Interviewer: What is the target, and where is the site?

Designer: It is a putative ferredoxin from Acidithiobacillus. The site spans strands, a neighbouring helix and adjoining loops. All structures and effects here come from prediction, and none is confirmed by experiment.

Interviewer: The target sequence is: MGLVQFISPRIGGDWSMSCRNHQSISLLKMARMWNVPLPVQCRKGLCGTCAVRVTPQGKQQQLCLSAFERQTLRCLGKLPAVLDSEGQKPWKGPYWRLACQCIVGTGDQFFVAF

The starting binder, a nanobody numbered sequentially rather than by an antibody scheme, is: EVQLVESGGGLVQPGGSLTLSCAASGSTFIKYNMAWYRQAPGKKRELVAGISNDGMIIYMDSVKGRFTISRDNAKNSVYLQMNSLRAEDTAVYYCAAIDYTDDVPTFYWGQGTLVTVSS

Structure prediction before any mutation:
């Protein structure tokens, strides 16, 4: 079961939430289902995505960005050099992710700021 | 077009408990994600807890461990068990039904039930 905590200073009042699910779901779908006010969509509107800052909690995770996500984040100025190549990378800190590309699966814990 | 009626609000002392109920009518209940929101005076309405039609549960971090959401599809009802209540939980609590079938959610709201936590 996945667990996500959304935190944003951009919404009225301070709020955060934890969610759990039985199956994999993107951060974007989770946010839409519960009316989490993610920022405006990227200019190109691809997958309806807003970039959010995601930190894995607990055990070490690996990250493999698609070429699409890398290109989009690069255009936004949000892609660190360590992630700017193909292949699996250690997910050791907060990275920008496209909410539609970040999947919450069983055992995942994410802290999501926007 | 689902209709929602909340009940169970009232005045309670800090540390006390209440159970809120929300009865749904007028549409097929099992397709909706259900949620409780609250709005304190001068504040924006905020999500407290949600339960999806396929069993995903979400809590606002400040209520996790104190509040429990559940649904009974046979009774077309959703519940919020509120324990260890604090003054900051004082708000009007709204039941929401969320139609997510189009990936753009449509929200249906009840009229609200007042919860006051005071000495």
């Amino acid at each position: 079961m996945g667990l996500v905590q959304f935190i944003s200073p951009r919404i009225g009042g301070d709020w955060s939430m934890s969610c759990r699910n039985h199956q994999s779901i993107s951060l974007l779908k989770m946010a839409r289902m519960w009316n989490v006010p993610l920022p405006v969509q990227c200019r190109k509107g691809l997958c309806g995505t807003c970039a959010v800052r995601v930190t894995p909690q607990g055990k070490q995770q690996q990250l493999c960005l698609s070429a699409f996500e890398r290109q989009t984040l690069r255009c936004l100025g949000k892609l660190p050099a360590v992630l700017d190549s193909e292949g699996q990378k250690p997910w050791k800190g907060p990275y920008w992710r496209l909410a539609c590309q970040c999947i919450v699966g069983t055992g995942d814990q994410f802290f999501v700021a926007f | 077009e689902v209709q929602l009626v909340e009940s169970g609000g009232g005045l309670v002392q800090p540390g006390g408990s209440l159970t809120l109920s929300c009865a749904a009518s007028g549409s097929t209940f099992i397709k909706y994600n259900m949620a409780w929101y609250r709005q304190a005076p001068g504040k924006k309405r905020e999500l407290v807890a949600g339960i999806s039609n396929d069993g995903m549960i979400i809590y606002m971090d400040s209520v996790k461990g104190r509040f429990t959401i559940s649904r009974d599809n046979a009774k077309n009802s959703v519940y919020l068990q509120m324990n260890s209540l604090r003054a900051e939980d004082t708000a009007v609590y709204y039941c929401a039904a969320i139609d997510y079938t189009d990936d753009v959610p449509t929200f249906y709201w009840g009229q609200g039930t007042l919860v006051t936590v005071s000495s």

What do I58→F and Y59→M in CDR2 do together with Y100→I in CDR3?

Designer: Computed binding goes down against the parent, meaning the best design so far. Neither design docks reliably, so contacts cannot say why.

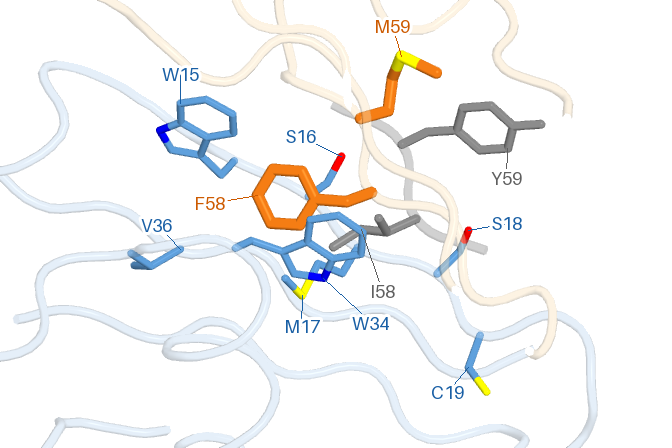
I58→F and Y59→M near target M17, S18, C19 and W34, with old side chains gray, new ones orange and target residues blue. In every panel, a dashed line is a polar contact in that particular model; the text goes by what most predictions agree on, which may be fewer bonds.

Interviewer: What about I58→V alone?

Designer: It is predicted to be neutral. Trimming a methyl group leaves the placement uncertain, and the parent stays.

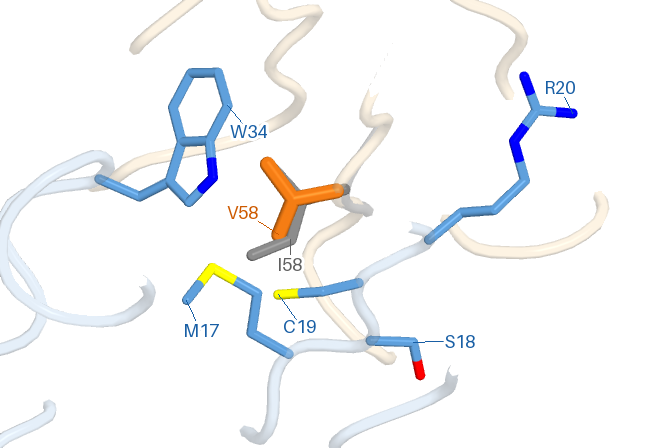
I58→V with target M17, S18, C19, R20 and W34.

Interviewer: And D54→S and I57→R in CDR2, with F107→L in CDR3?

Designer: That variant is predicted to bind more weakly. CDR2 becomes more positive, but no dependable structure ties the loss to any one mutation.

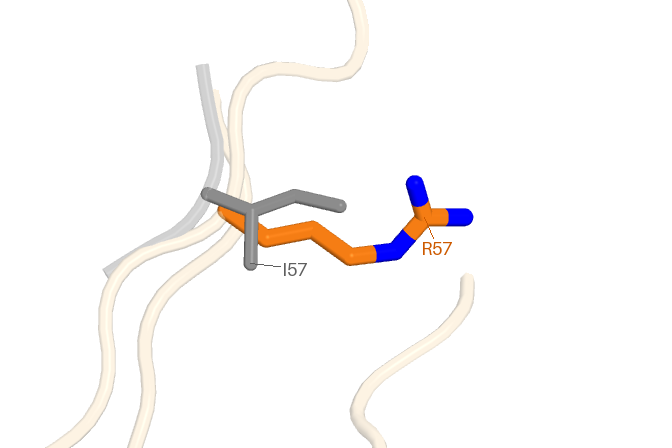
I57→R, with the old binder laid onto the new pose.

Interviewer: How does I58→Y fare?

Designer: It is predicted to be deleterious. Since valine is tolerated, a large ring may fit poorly here, though the docking remains unresolved.

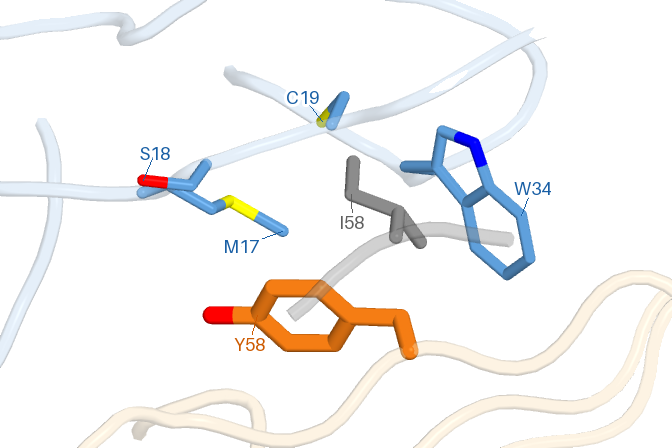
I58→Y with target M17, S18, C19 and W34.

Interviewer: What about G50→V, at the start of CDR2?

Designer: Computed binding drops. Valine adds bulk and restricts the backbone, but the placement is too uncertain to show whether either matters.

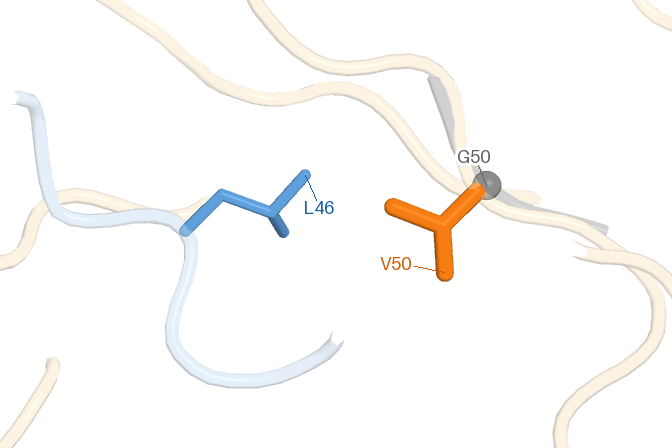
G50→V with target L46, the old binder laid onto the new pose.

Interviewer: And Y100→S?

Designer: Predicted binding is about the same. Losing the ring has no evident cost in a binder that still lacks a settled position.

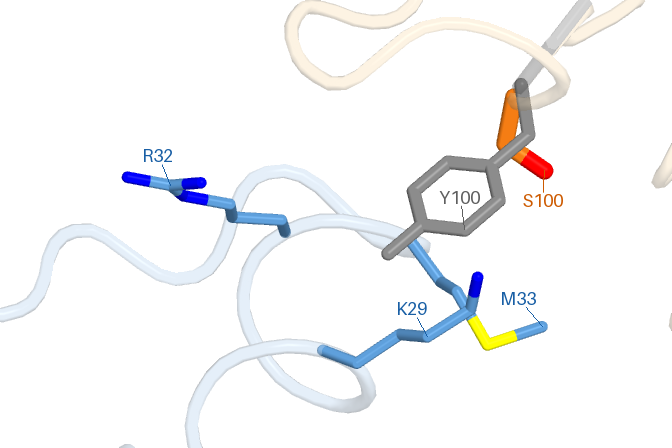
Y100→S with target K29, R32 and M33.

Interviewer: The next step is Y59→W. What happens?

Designer: The design is predicted to bind far more tightly and becomes the parent. A well-defined complex appears, with binder W59 lying against target L3, S18, C19 and R20 and making a backbone-to-backbone hydrogen bond with S18. The larger indole ring plausibly covers this strand surface better than tyrosine and steadies the backbone pairing.

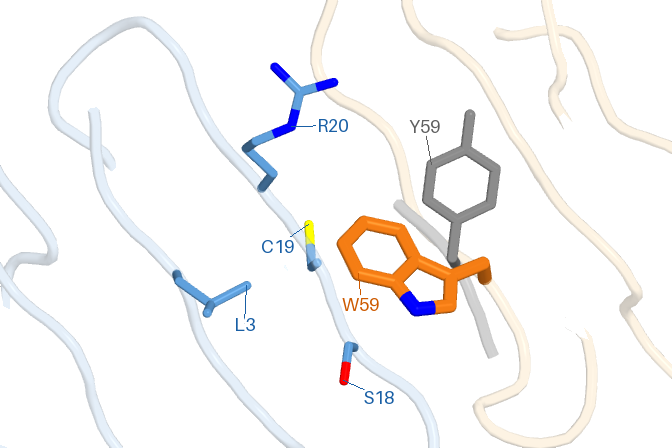
Y59→W with target L3, S18, C19 and R20.

Interviewer: With W59 kept, what does F107→M do?

Designer: Computed binding holds level, so the parent stays. The phenylalanine rests on target N35, whereas methionine finds no lasting partner, suggesting that this contact contributes little.

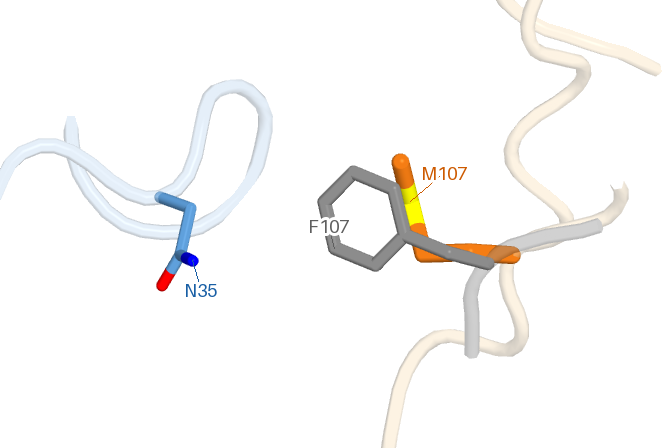
F107→M with target N35.

Interviewer: And N33→Y, in CDR1?

Designer: It is predicted to diminish binding greatly. The asparagine contacts target W34, and tyrosine reaches target M33 too, but binder S52 loses its packing against W34. The ring may crowd its neighbours, so an added contact need not be a gain.

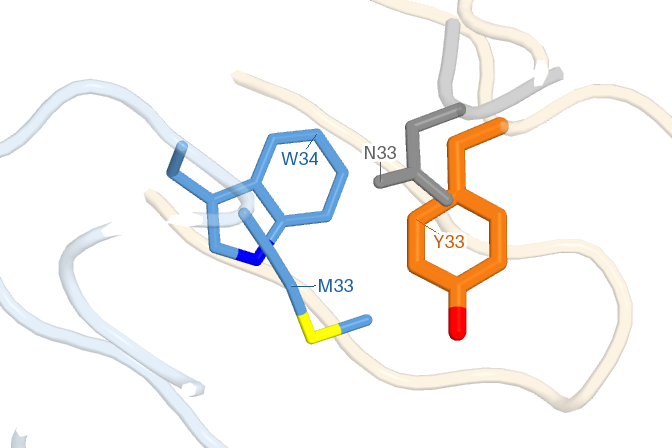
N33→Y with target M33 and W34.

Interviewer: What about N33→P together with S52→A and W59→Y?

Designer: Computed binding goes down. Proline meets target M33 and W34, while alanine only grazes them. Tyrosine keeps the backbone bond to target S18 but gives up tryptophan's packing. A new salt bridge from binder D103 to target R32 apparently fails to compensate, and this step cannot separate the mutations.

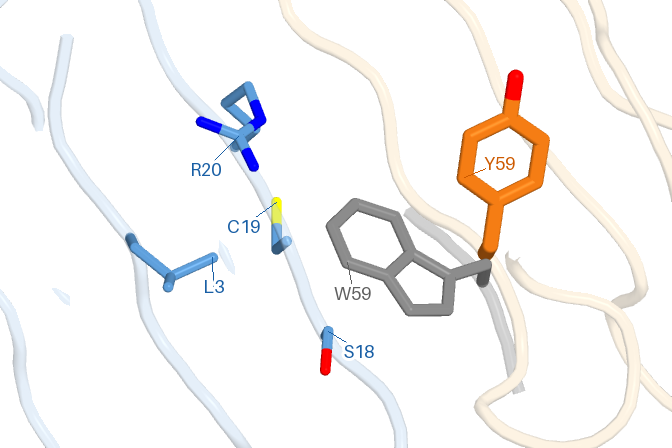
W59→Y with target L3, S18, C19 and R20.

Interviewer: And N33→P by itself?

Designer: It too is predicted to bind more weakly. Both residues sit against target W34, so the contacts offer no explanation. Proline's rigid backbone and missing amide hydrogen may suit CDR1 poorly.

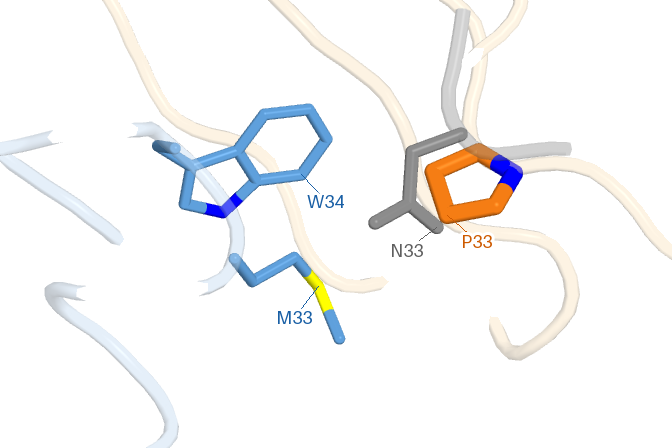
N33→P with target M33 and W34.

Interviewer: What follows from A35→L in CDR1, with G50→A and I51→V?

Designer: The combination is predicted to be strongly deleterious. All three parent residues lightly brush target W34, and the variant no longer docks reliably. Added bulk at binder positions 35 and 50 may take up room that the tryptophan needs, but no mutation is isolated.

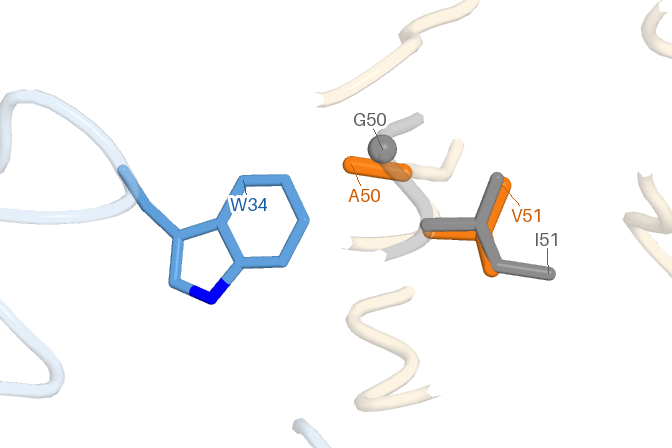
G50→A and I51→V with target W34.

Interviewer: How about S52→L?

Designer: Computed binding falls steeply. The small serine fits against target W34, and with leucine the complex loses definition, probably because space there is tight.

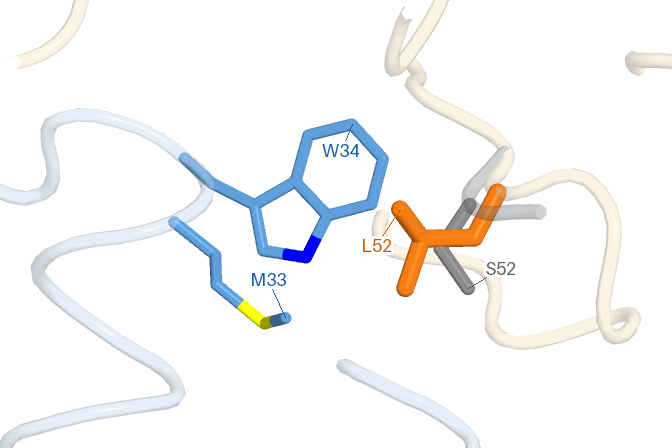
S52→L with target M33 and W34.

Interviewer: And G50→Y?

Designer: This design is predicted to bind far more weakly. Glycine just skims target W34, and tyrosine leaves no trustworthy placement. Every variant that enlarges position 50 fares worse, which suggests that having no side chain is useful here.

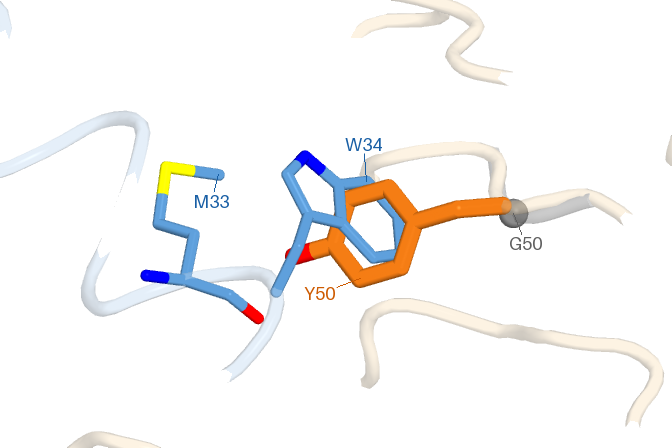
G50→Y with target M33 and W34, the variant laid onto the earlier design's pose.

Interviewer: What does Y100→D do?

Designer: Predicted binding drops sharply. Tyrosine lies along target R32 and M33, while aspartate scarcely reaches M33. An acid might seem a natural partner for arginine, but this spot appears to reward covering the long side chains. The neutral serine result belongs to an earlier parent, which had no defined interface to lose.

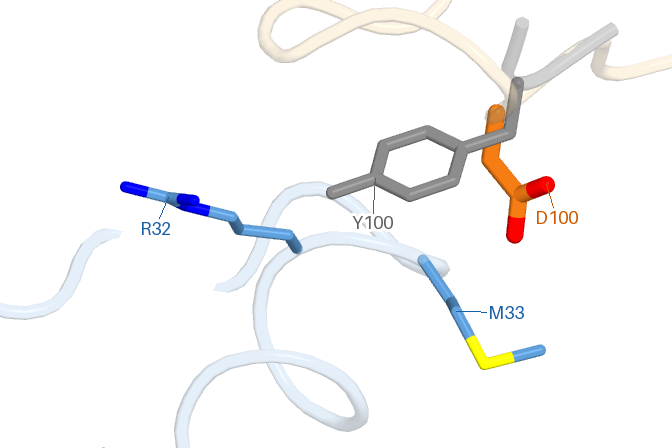
Y100→D with target R32 and M33.

Interviewer: And Y100→F?

Designer: It is predicted to boost binding and is carried forward. Phenylalanine keeps the contacts with target R32 and M33 and adds K29. Without the hydroxyl, the ring may settle better against the methionine and the hydrocarbon stems of lysine and arginine.

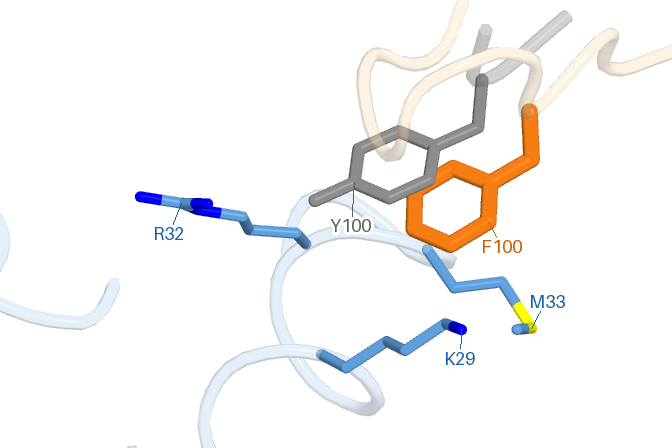
Y100→F with target K29, R32 and M33.

Interviewer: What about M34→L in CDR1, with W59→Y and F107→P?

Designer: Computed binding goes far down, and the docking becomes uncertain. In the parent, binder M34 grazes target W34, W59 covers the strand surface and F107 meets target N35. Losing the indole is a plausible cause, but proline could also distort CDR3.

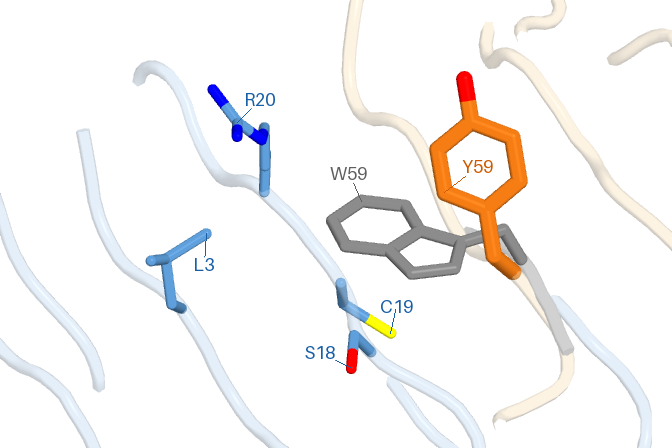
W59→Y with target L3, S18, C19 and R20.

Interviewer: And N33→L with P105→S and F107→H?

Designer: Together they are predicted to be beneficial, and all are kept. Leucine contacts target M33 and W34, as asparagine does in this parent, but offers them a nonpolar surface. In CDR3, serine replaces proline's glancing contacts with hydrogen bonds to the backbone of target R32 and M33, while histidine loosens the contact with target N35.

Elsewhere, binder L47 gains packing against target W34, and W59 against target C19, while D103 switches its salt bridge from target K29 to R32. Binder S52 loses its packing with W34, and D61 its hydrogen bond to the target M17 backbone. No single mutation can take the credit.

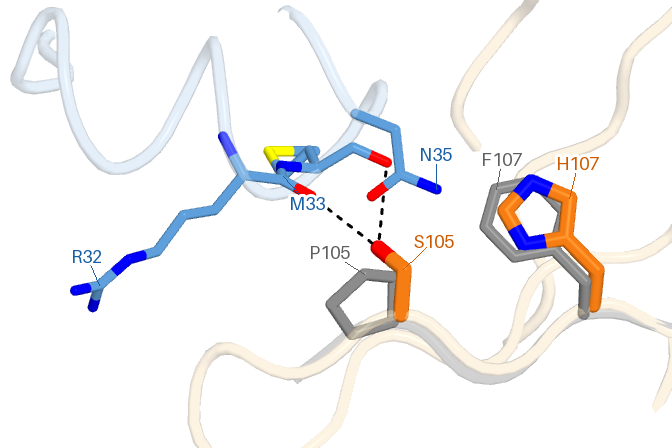
P105→S and F107→H with target R32, M33 and N35.

Interviewer: Which design comes out best overall?

Designer: The one carrying N33→L, Y59→W, Y100→F, P105→S and F107→H. It has a confidently modelled interface and is predicted to bind far more tightly than the start.

Its sequence is: EVQLVESGGGLVQPGGSLTLSCAASGSTFIKYLMAWYRQAPGKKRELVAGISNDGMIIWMDSVKGRFTISRDNAKNSVYLQMNSLRAEDTAVYYCAAIDFTDDVSTHYWGQGTLVTVSS

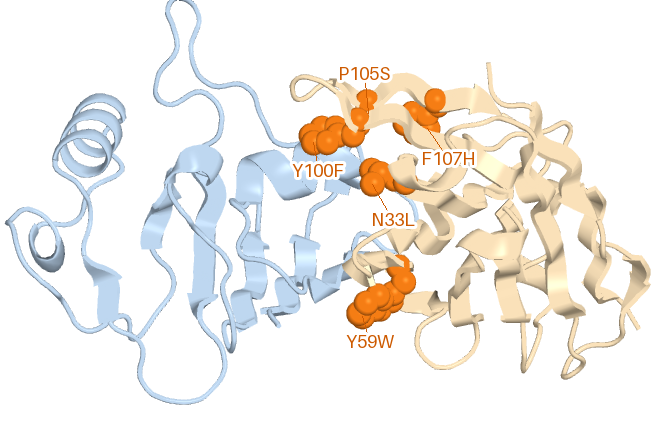
The whole final complex, with the target pale blue, the binder pale orange and side chains that differ from the start as orange spheres.

Interviewer: So what does this target want from a binder?

Designer: Along the strands, the predictions favor backbone pairing, from binder I57, W59 and D61 to target R20, S18 and S16 respectively. Tryptophan at 59, covering that surface, gives the clearest single gain.

Around target W34, they favor a nonpolar lining, supplied by binder L33, L47, M56, I58 and I98, with small residues kept at 50 and 52. On the helix, they favor phenylalanine at binder position 100 against target K29, R32 and M33. The hydrogen bonds from binder S105 and the salt bridge from D103 may help, though neither is tested alone.

They disfavor tyrosine or proline at binder position 33, aspartate at 100, a return to tyrosine at 59, and added bulk at 50 or 52, where target W34 appears to need room.